Q: A helical aspartate, with a tyrosine one turn away and a glutamate one turn the other way, sits in the middle of a site on a DUF4177 domain-containing protein from Halobacteriales. The binder is an antibody Fv.

Target sequence: MESMADQQFEYRVEPVFLSPTELRNEQYKIQDLLNELAEEGWVYEDTAVVDPSSLLIFFRQPIES

Starting Fv: VH: QVQLVQSGAEVKKPGASVKVSCKVSGYTITEHPTHWVRQAPGKGLEWMGGFNPDTGTPIYAQKFQGRVTMTEDTSTDTAYMELSSLRSEDTAVYYCATLTNIDGGYLTLAPWGQGTLVTVSS VL: QSVVTQPPSVSAAPGQKVTISCSGSSSKIGSSPVSWYQQLPGTAPKLLIYDNNKRPSGIPDRFSGSKSGTSATLGITGLQTGDEADYYCGTFKAYRQTTVFGGGTKLTVL

Structure prediction before any mutation:
């Protein structure tokens, strides 16, 4: 019971810089990041918009107790 | 008409360096990133590096990090790839290619230069 | 890094149809649109298909491309002896700004 509620996580934050020239390139930039980190065991958590051309994307993964 | 014309074949000894040029015409070199791909005899295509369209700085494949330098001369619209500490395994045809979007499509490599054979032998 | 897999060779007679596959993990083929390149003997690669299934100007419609999940396919109908070449799939990975190629497929027209 406590172990489920007390699961520990490691967090990783990736900056993503966007260029306005071709939206499809930026779409796949984010998609590539998500899929690459998923293969490494990272789970998407949230996105923060810093300004119109800058994102911070948050990831976590479980830490062994 | 967009065209990439590369420098001629080179013969080098192990330990030397080679600098291959790629002159672009039909556009200004800063408009589209130049990327470099090599092909050893009888082998497949191997991406070496290229210019990041977002930053204008080069990115190198991990295998070549520390041995390769890619530059551009905007006054002559010419890209350069320099590979140092050459080994016999570096014998290959070296291609430049343009990274671009065609008709709103996704990024691809077209056109390609004609290739530059670099032979490394003792 | 991780390998994008193509069959090493395929063959068929003139007039026949062949398909060439290209597969990899989600972070390789499954996440990004695929291009196909034709390399005739002794020549530079030439773009054959981009954006999974689009042909640049000058490429005949007997060349086609498709992508499903983690797999992409080049189709060639009405094979000609001049189609004898090496064929490579490739994709640009926009996050890392790198290109990943498949290992290549030698097409022999018998």
């Amino acid at each position: 019971m406590e172990s489920m509620a007390d699961q520990q996580f490691e967090y990783r934050v990736e900056p993503v810089f966007l260029s306005p020239t071709e939206l499809r390139n930026e779409q796949y930039k984010i998609q590539d990041l998500l899929n690459e980190l998923a293969e490494e065991g990272w789970v998407y958590e949230d996105t923060a918009v810093v300004d119109p051309s800058s994102l911070l994307i948050f990831f976590r993964q479980p830490i062994e107790s | 008409q967009v065209q990439l014309v590369q420098s001629g074949a080179e013969v080098k000894k192990p330990g030397a360096s080679v600098k291959v040029s790629c002159k672009v015409s039909g556009y200004t070199i800063t408009e589209h990133p130049t990327h470099w791909v090599r092909q050893a005899p009888g082998k497949g295509l191997e991406w070496m590096g290229g210019f990041n369209p977002d930053t204008g700085t080069p990115i190198y494949a991990q295998k070549f990090q520390g041995r390769v330098t890619m530059t551009e001369d905007t006054s002559t619209d010419t890209a350069y790839m320099e590979l140092s500490s050459l080994r016999s395994e570096d014998t290959a045809v070296y291609y430049c290619a343009t990274l671009t979007n065609i008709d709103g499509g996704y990024l691809t490599l077209a056109p390609w230069g004609q290739g530059t054979l670099v032979t490394v032998s003792s | 890094q991780s390998v994008v897999t193509q069959p090493p060779s395929v063959s068929a007679a003139p007039g026949q149809k062949v398909t060439i596959s290209c597969s990899g993990s989600s972070s390789k083929i499954g996440s990004s649109p695929v291009s196909w390149y034709q390399q005739l003997p002794g020549t530079a690669p030439k773009l054959l298909i981009y954006d999974n299934n689009k042909r640049p100007s000058g490429i005949p419609d007997r060349f086609s491309g498709s992508k499903s999940g983690t797999s992409a396919t080049l189709g060639i109908t009405g094979l000609q002896t001049g189609d004898e070449a090496d064929y490579y799939c490739g994709t640009f990975k926009a996050y890392r700004q790198t290109t990943v190629f498949g290992g290549g497929t030698k097409l022999t027209v018998l």

How should the answers be read?

A: All structures and binding outcomes here come from computation, not measurement. Binder residues are marked HC or LC for heavy or light chain, and unmarked residues are the target's. Numbering is sequential along each chain. Each variant is compared with the baseline, the best design so far.

Q: What do HC Asp54→Asn and LC Ser31→Arg do together?

A: HC Asp54, in CDR-H2, forms a salt bridge with Lys29. LC Ser31, in CDR-L1, hydrogen-bonds to Gln31 and Asp32 and touches Asn35. The pair is computed to be unfavorable. The salt bridge disappears and the arginine only grazes Tyr28 and Gln31, so either loss could be responsible.

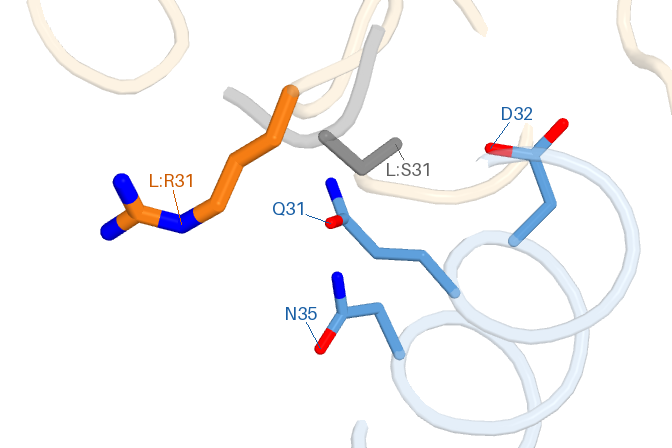
LC Ser31→Arg beside Gln31, Asp32 and Asn35, with the old side chain gray, the new one orange and target residues blue. Throughout, dashed lines are the polar contacts of just the one model drawn; the text goes by what most predictions agree on, which may be fewer bonds.

Q: And LC Ser26→Lys with LC Arg96→Phe?

A: LC Ser26, in CDR-L1, just brushes Asn35 and Glu39. LC Arg96, in CDR-L3, pairs with Glu36 but lies near the like-charged Arg12. This variant is computed to be favorable and becomes the baseline. The lysine rests against Asn35 and makes a backbone hydrogen bond to Glu39. The phenylalanine covers Asp32, Leu33, Glu36 and Leu37, with a backbone bond to Asp32. Covering the leucines may be worth more than the old salt bridge.

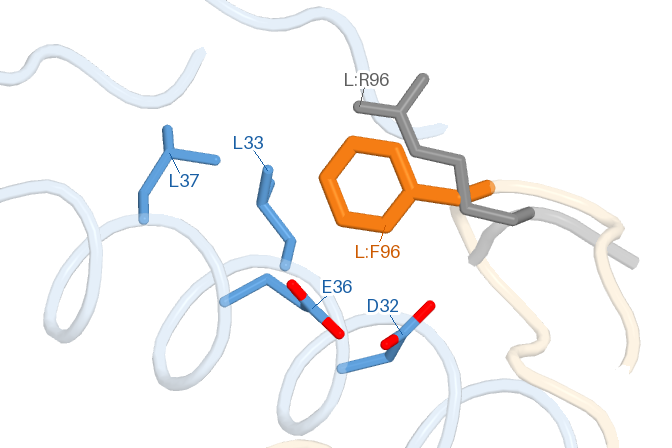
LC Arg96→Phe with Asp32, Leu33, Glu36 and Leu37.

Q: What about HC Tyr106→Phe and LC Lys28→Thr?

A: HC Tyr106, in CDR-H3, leans on Tyr28, while LC Lys28, in CDR-L1, has a salt bridge to Glu36. Together the mutations are computed to be favorable, and both carry forward. The phenylalanine touches Asn25 as well as Tyr28, and the threonine makes no lasting contact. That salt bridge seems dispensable, though neither mutation can be credited alone.

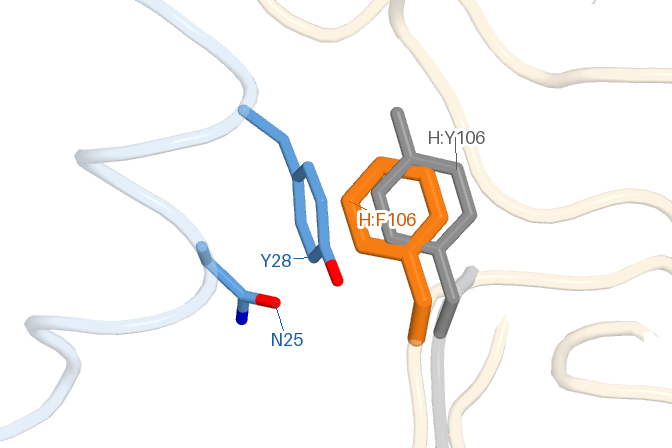
HC Tyr106→Phe with Asn25 and Tyr28.

Q: How does LC Phe96→Arg fare by itself?

A: It removes the ring lying across Asp32, Leu33, Glu36 and Leu37, and is computed to be unfavorable. Arginine regains its salt bridge to Glu36, but it leaves the leucines and sits near Arg12 again. LC Lys93 and LC Ser27 also lose their bonds to Glu36. This isolates the position and suggests that a hydrophobic ring suits it better than a positive charge.

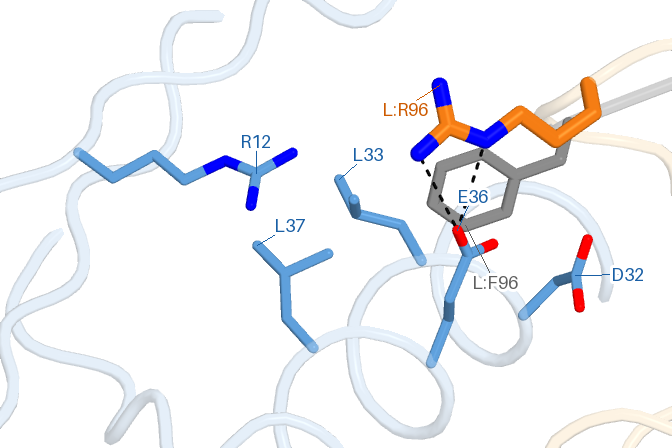
LC Phe96→Arg with Arg12, Asp32, Leu33, Glu36 and Leu37.

Q: Suppose CDR-L3 takes LC Lys93→Arg and LC Ala94→Asn?

A: LC Lys93 forms salt bridges with Asp32 and Glu36. LC Ala94 sits against Lys29, its backbone bonded to Asp32. The result is computed to be unfavorable. Arginine keeps both bridges and asparagine adds contact with Tyr28, so the local contacts do not explain it. LC Phe96 loses Leu37, which may reflect a shifted loop.

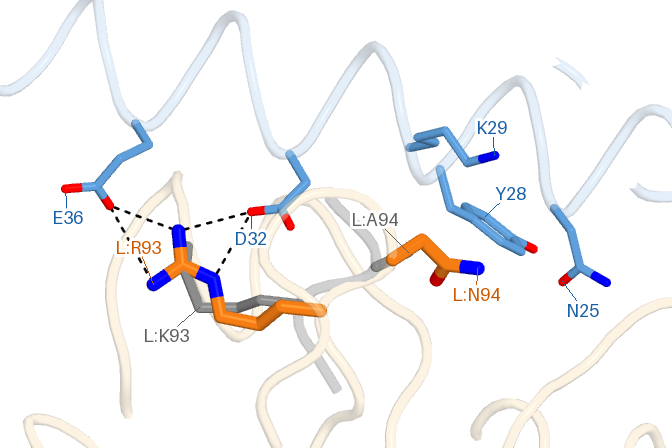
LC Lys93→Arg and LC Ala94→Asn with Asn25, Tyr28, Lys29, Asp32 and Glu36.

Q: What happens with LC Lys26→Ser plus LC Phe96→Arg?

A: The lysine's backbone bonds to Glu39, and the phenylalanine spans Asp32, Leu33, Glu36 and Leu37. Reverting both is computed to be unfavorable. Serine keeps the backbone bond and adds another hydrogen bond to Glu39, while arginine again gives up the leucines. The arginine mutation is unfavorable alone, so it could account for this result.

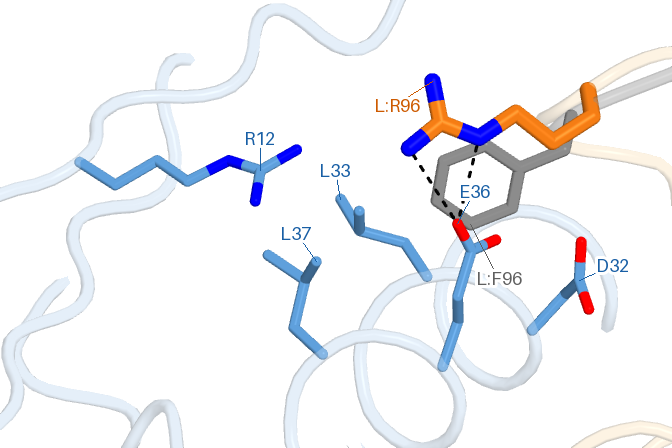
LC Phe96→Arg with Arg12, Asp32, Leu33, Glu36 and Leu37.

Q: And LC Lys93→His with LC Ala94→Thr?

A: These replace the lysine bridging Asp32 and Glu36 and the alanine beside Lys29. The combination is computed to be strongly unfavorable. No reliable binding arrangement emerges, so new contacts cannot be described. Histidine is shorter and mostly uncharged, and branched threonine may crowd the loop, but both explanations are conjecture.

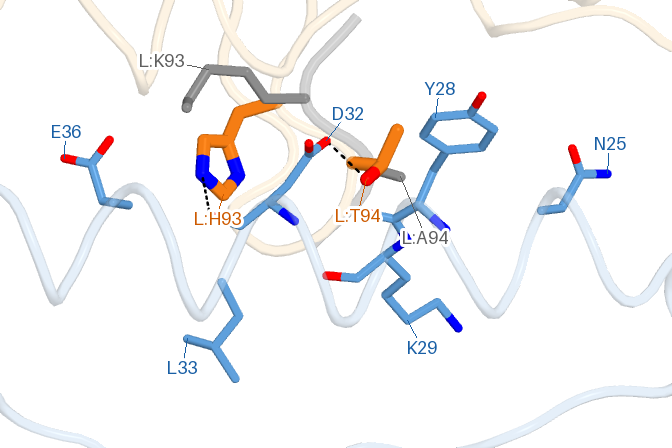
LC Lys93→His and LC Ala94→Thr with Asn25, Tyr28, Lys29, Asp32, Leu33 and Glu36.

Q: In CDR-L1, what comes of LC Ser27→Gln and LC Ser31→Leu?

A: LC Ser27 touches Asn35 and hydrogen-bonds to Glu36 and Glu39. LC Ser31 bonds to Asn35 and, through its backbone, to Gln31. Changing both is computed to be very unfavorable. Glutamine keeps a bond to Glu39 but loses the one to Glu36, and leucine retains only the backbone bond. Neighboring backbone bonds to Glu39 and Asp32 also go, suggesting that larger side chains push the loops off the helix.

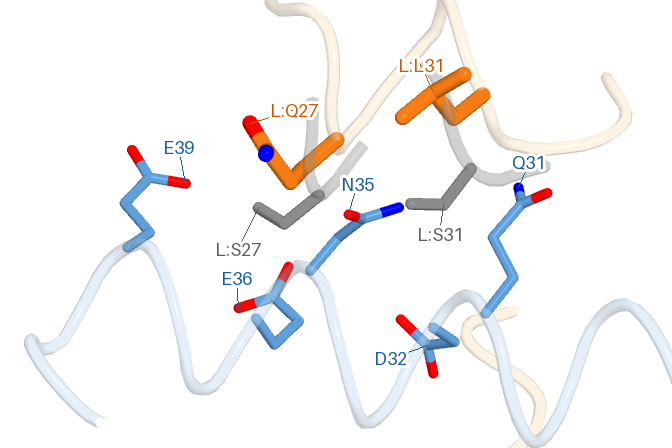
LC Ser27→Gln and LC Ser31→Leu with Gln31, Asp32, Asn35, Glu36 and Glu39.

Q: What about HC Asp54→Ser and LC Lys93→Asp?

A: Both original residues form salt bridges, HC Asp54 with Lys29 and LC Lys93 with Asp32 and Glu36. This variant is computed to be highly unfavorable, and its placement on the target is uncertain. Serine cannot supply the charge, and the new aspartate would face acidic residues that probably repel it.

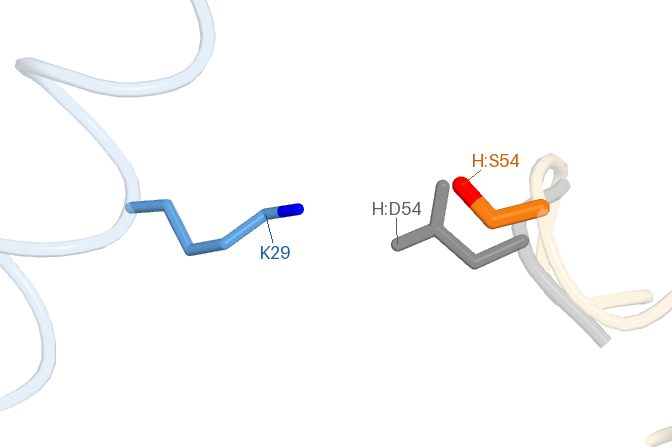
HC Asp54→Ser near Lys29, with the variant laid onto the earlier design's pose.

Q: What does LC Ser31→Gly do alone?

A: The serine touches Gln31, bonds to it through the backbone, and hydrogen-bonds to Asn35. Removing its side chain is computed to be about neutral, and the baseline stays. Glycine keeps the backbone bond, so the serine side chain apparently contributes little.

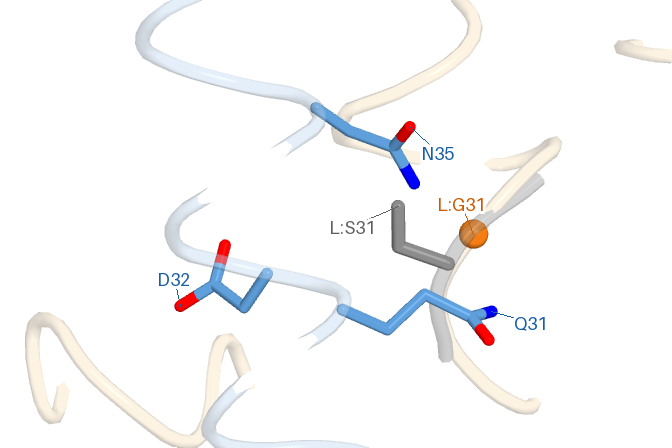
LC Ser31→Gly with Gln31, Asp32 and Asn35.

Q: How about HC Phe106→Trp with LC Lys93→Leu?

A: The phenylalanine lies against Asn25 and Tyr28, and the lysine pairs with Asp32 and Glu36. The change is computed to be unfavorable by a wide margin. Tryptophan keeps the same partners, but leucine hardly reaches Asp32 and forms no salt bridges. The missing charge is the likelier cause, although the larger ring may contribute.

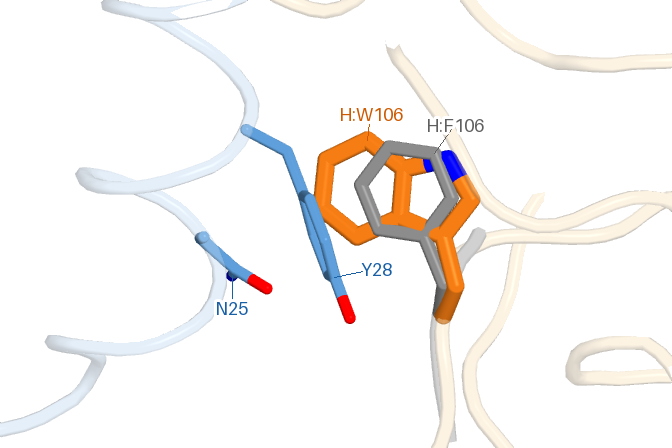
HC Phe106→Trp with Asn25 and Tyr28.

Q: And LC Ser31→Tyr with LC Asp51→Gln?

A: LC Ser31 bonds to Gln31 and Asn35, and LC Asp51, in CDR-L2, forms a salt bridge with Arg24. These are computed to be unfavorable together. Tyrosine keeps the backbone bond to Gln31 and touches Asn35 without bonding to it, while glutamine has no stable contact. Losing the charge opposite Arg24 could be costly, as could the extra bulk in CDR-L1.

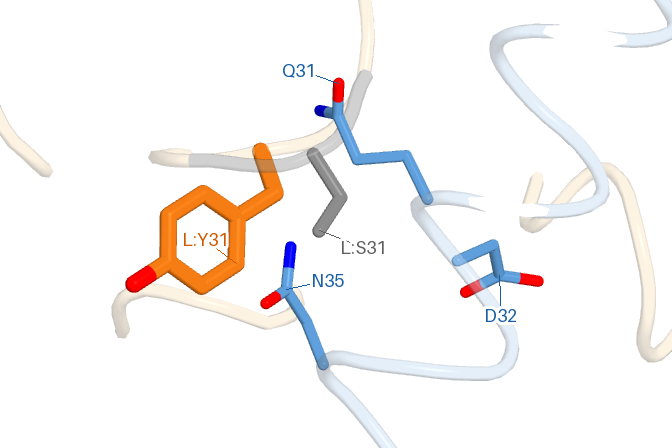
LC Ser31→Tyr with Gln31, Asp32 and Asn35.

Q: What is the effect of HC Gly105→Ala?

A: This CDR-H3 glycine only skims Arg24. Adding a methyl group is computed to be favorable, and the variant becomes the baseline. Alanine nestles against Arg24, Asn25 and Tyr28, while HC Phe106 gives up its packing against the latter two. The methyl probably fills a small space and may also steady the loop.

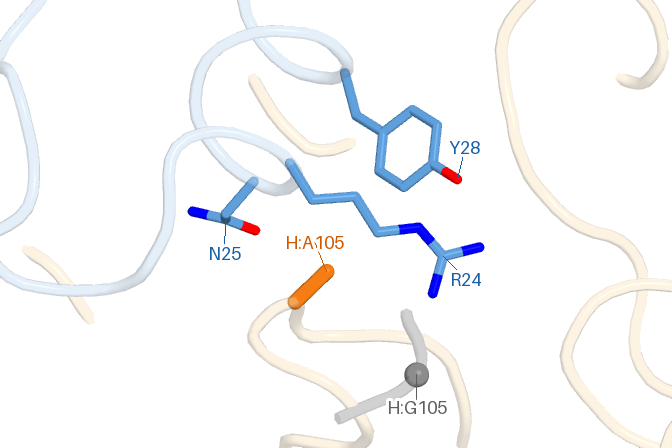
HC Gly105→Ala with Arg24, Asn25 and Tyr28, the old binder laid onto the new pose.

Q: What about LC Ala94→Asn with LC Thr98→Val?

A: LC Ala94 now touches Tyr28 and Lys29 and keeps its backbone bond to Asp32. LC Thr98, also in CDR-L3, has no persistent contact. The pair is computed to be strongly unfavorable, with no dependable model of the complex. Asparagine may fit poorly in the alanine's space, or valine may disturb the loop's shape.

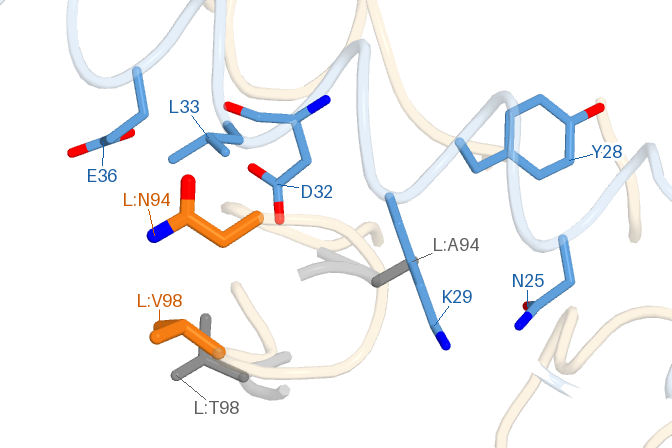
LC Ala94→Asn and LC Thr98→Val with Asn25, Tyr28, Lys29, Asp32, Leu33 and Glu36, the variant laid onto the earlier design's pose.

Q: And LC Ser31→Arg with LC Phe96→Leu?

A: The serine touches Gln31 and bonds to Asn35, and the phenylalanine covers Asp32, Leu33, Glu36 and Leu37. Replacing them is computed to be very unfavorable, and the binding geometry is unresolved. Arginine may be too large here, or leucine too small to stand in for the ring.

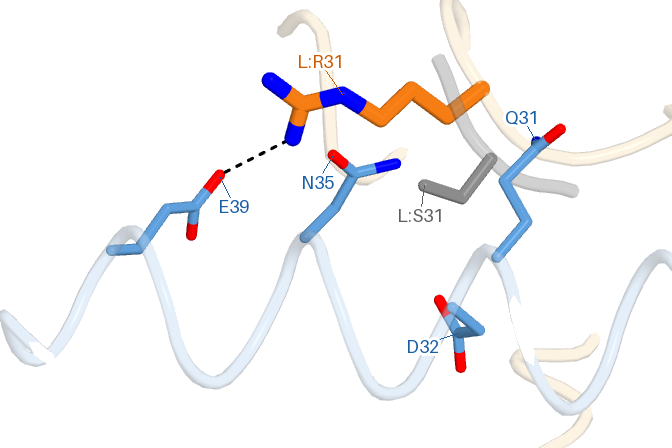
LC Ser31→Arg with Gln31, Asp32, Asn35 and Glu39.

Q: What do HC Ala105→Gly and HC Thr108→Val do?

A: The alanine fits against Arg24, Asn25 and Tyr28, while the nearby threonine makes no steady contact. This variant is computed to be unfavorable. Glycine only brushes Glu22, Asn25 and Tyr28, and valine stays off the target. That agrees with the methyl group being useful, though valine's share is unknown.

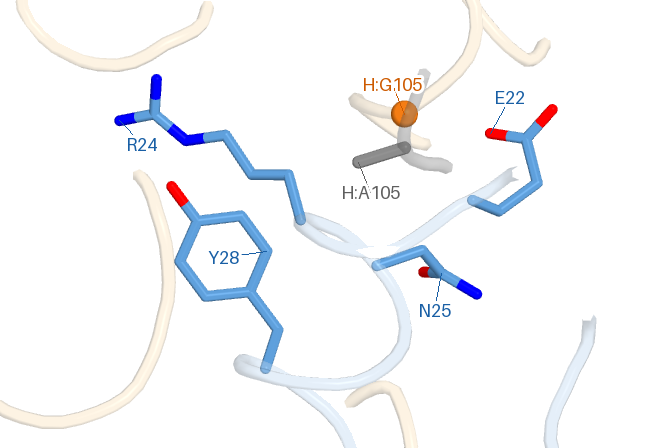
HC Ala105→Gly with Glu22, Arg24, Asn25 and Tyr28.

Q: Which design is best overall?

A: It carries HC Gly105→Ala, HC Tyr106→Phe, LC Ser26→Lys, LC Lys28→Thr and LC Arg96→Phe. It is computed to be far more favorable than the start, with a confidently predicted interface.

Final Fv: VH: QVQLVQSGAEVKKPGASVKVSCKVSGYTITEHPTHWVRQAPGKGLEWMGGFNPDTGTPIYAQKFQGRVTMTEDTSTDTAYMELSSLRSEDTAVYYCATLTNIDGAFLTLAPWGQGTLVTVSS VL: QSVVTQPPSVSAAPGQKVTISCSGSKSTIGSSPVSWYQQLPGTAPKLLIYDNNKRPSGIPDRFSGSKSGTSATLGITGLQTGDEADYYCGTFKAYFQTTVFGGGTKLTVL

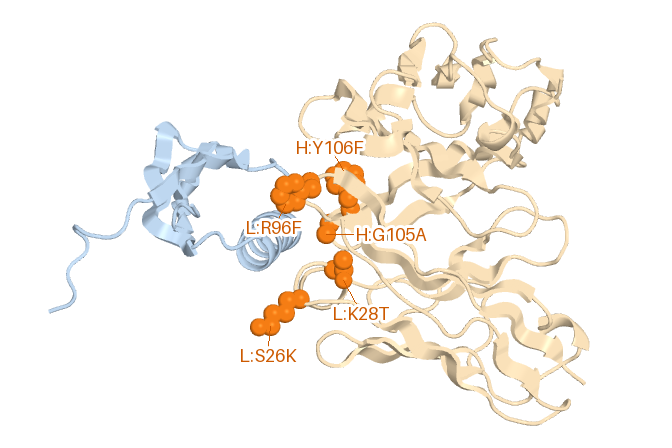
The whole final complex, with the target pale blue, the binder pale orange and side chains that differ from the start as orange spheres.

Q: So what does this target want from a binder?

A: The predictions favor a CDR-L3 that grips the helix around Asp32. That means lysine at LC 93 for Asp32 and Glu36, a small alanine at LC 94, and phenylalanine at LC 96 over Leu33 and Leu37. LC Tyr95, never varied, reaches the strand from Glu14 to Val16. In CDR-H3 they favor alanine at HC 105, against Arg24, Asn25 and Tyr28.

They also favor small residues at LC 27 and LC 31, with serine at LC 27 bonding to Glu36 and Glu39, and aspartates at HC 54 and LC 51 opposite Lys29 and Arg24. Arginine at LC 96 is the clearest thing to avoid. Replacing LC Lys93, enlarging LC 27, 31 or 94, and neutralizing those aspartates also look risky, though that evidence comes from paired mutations.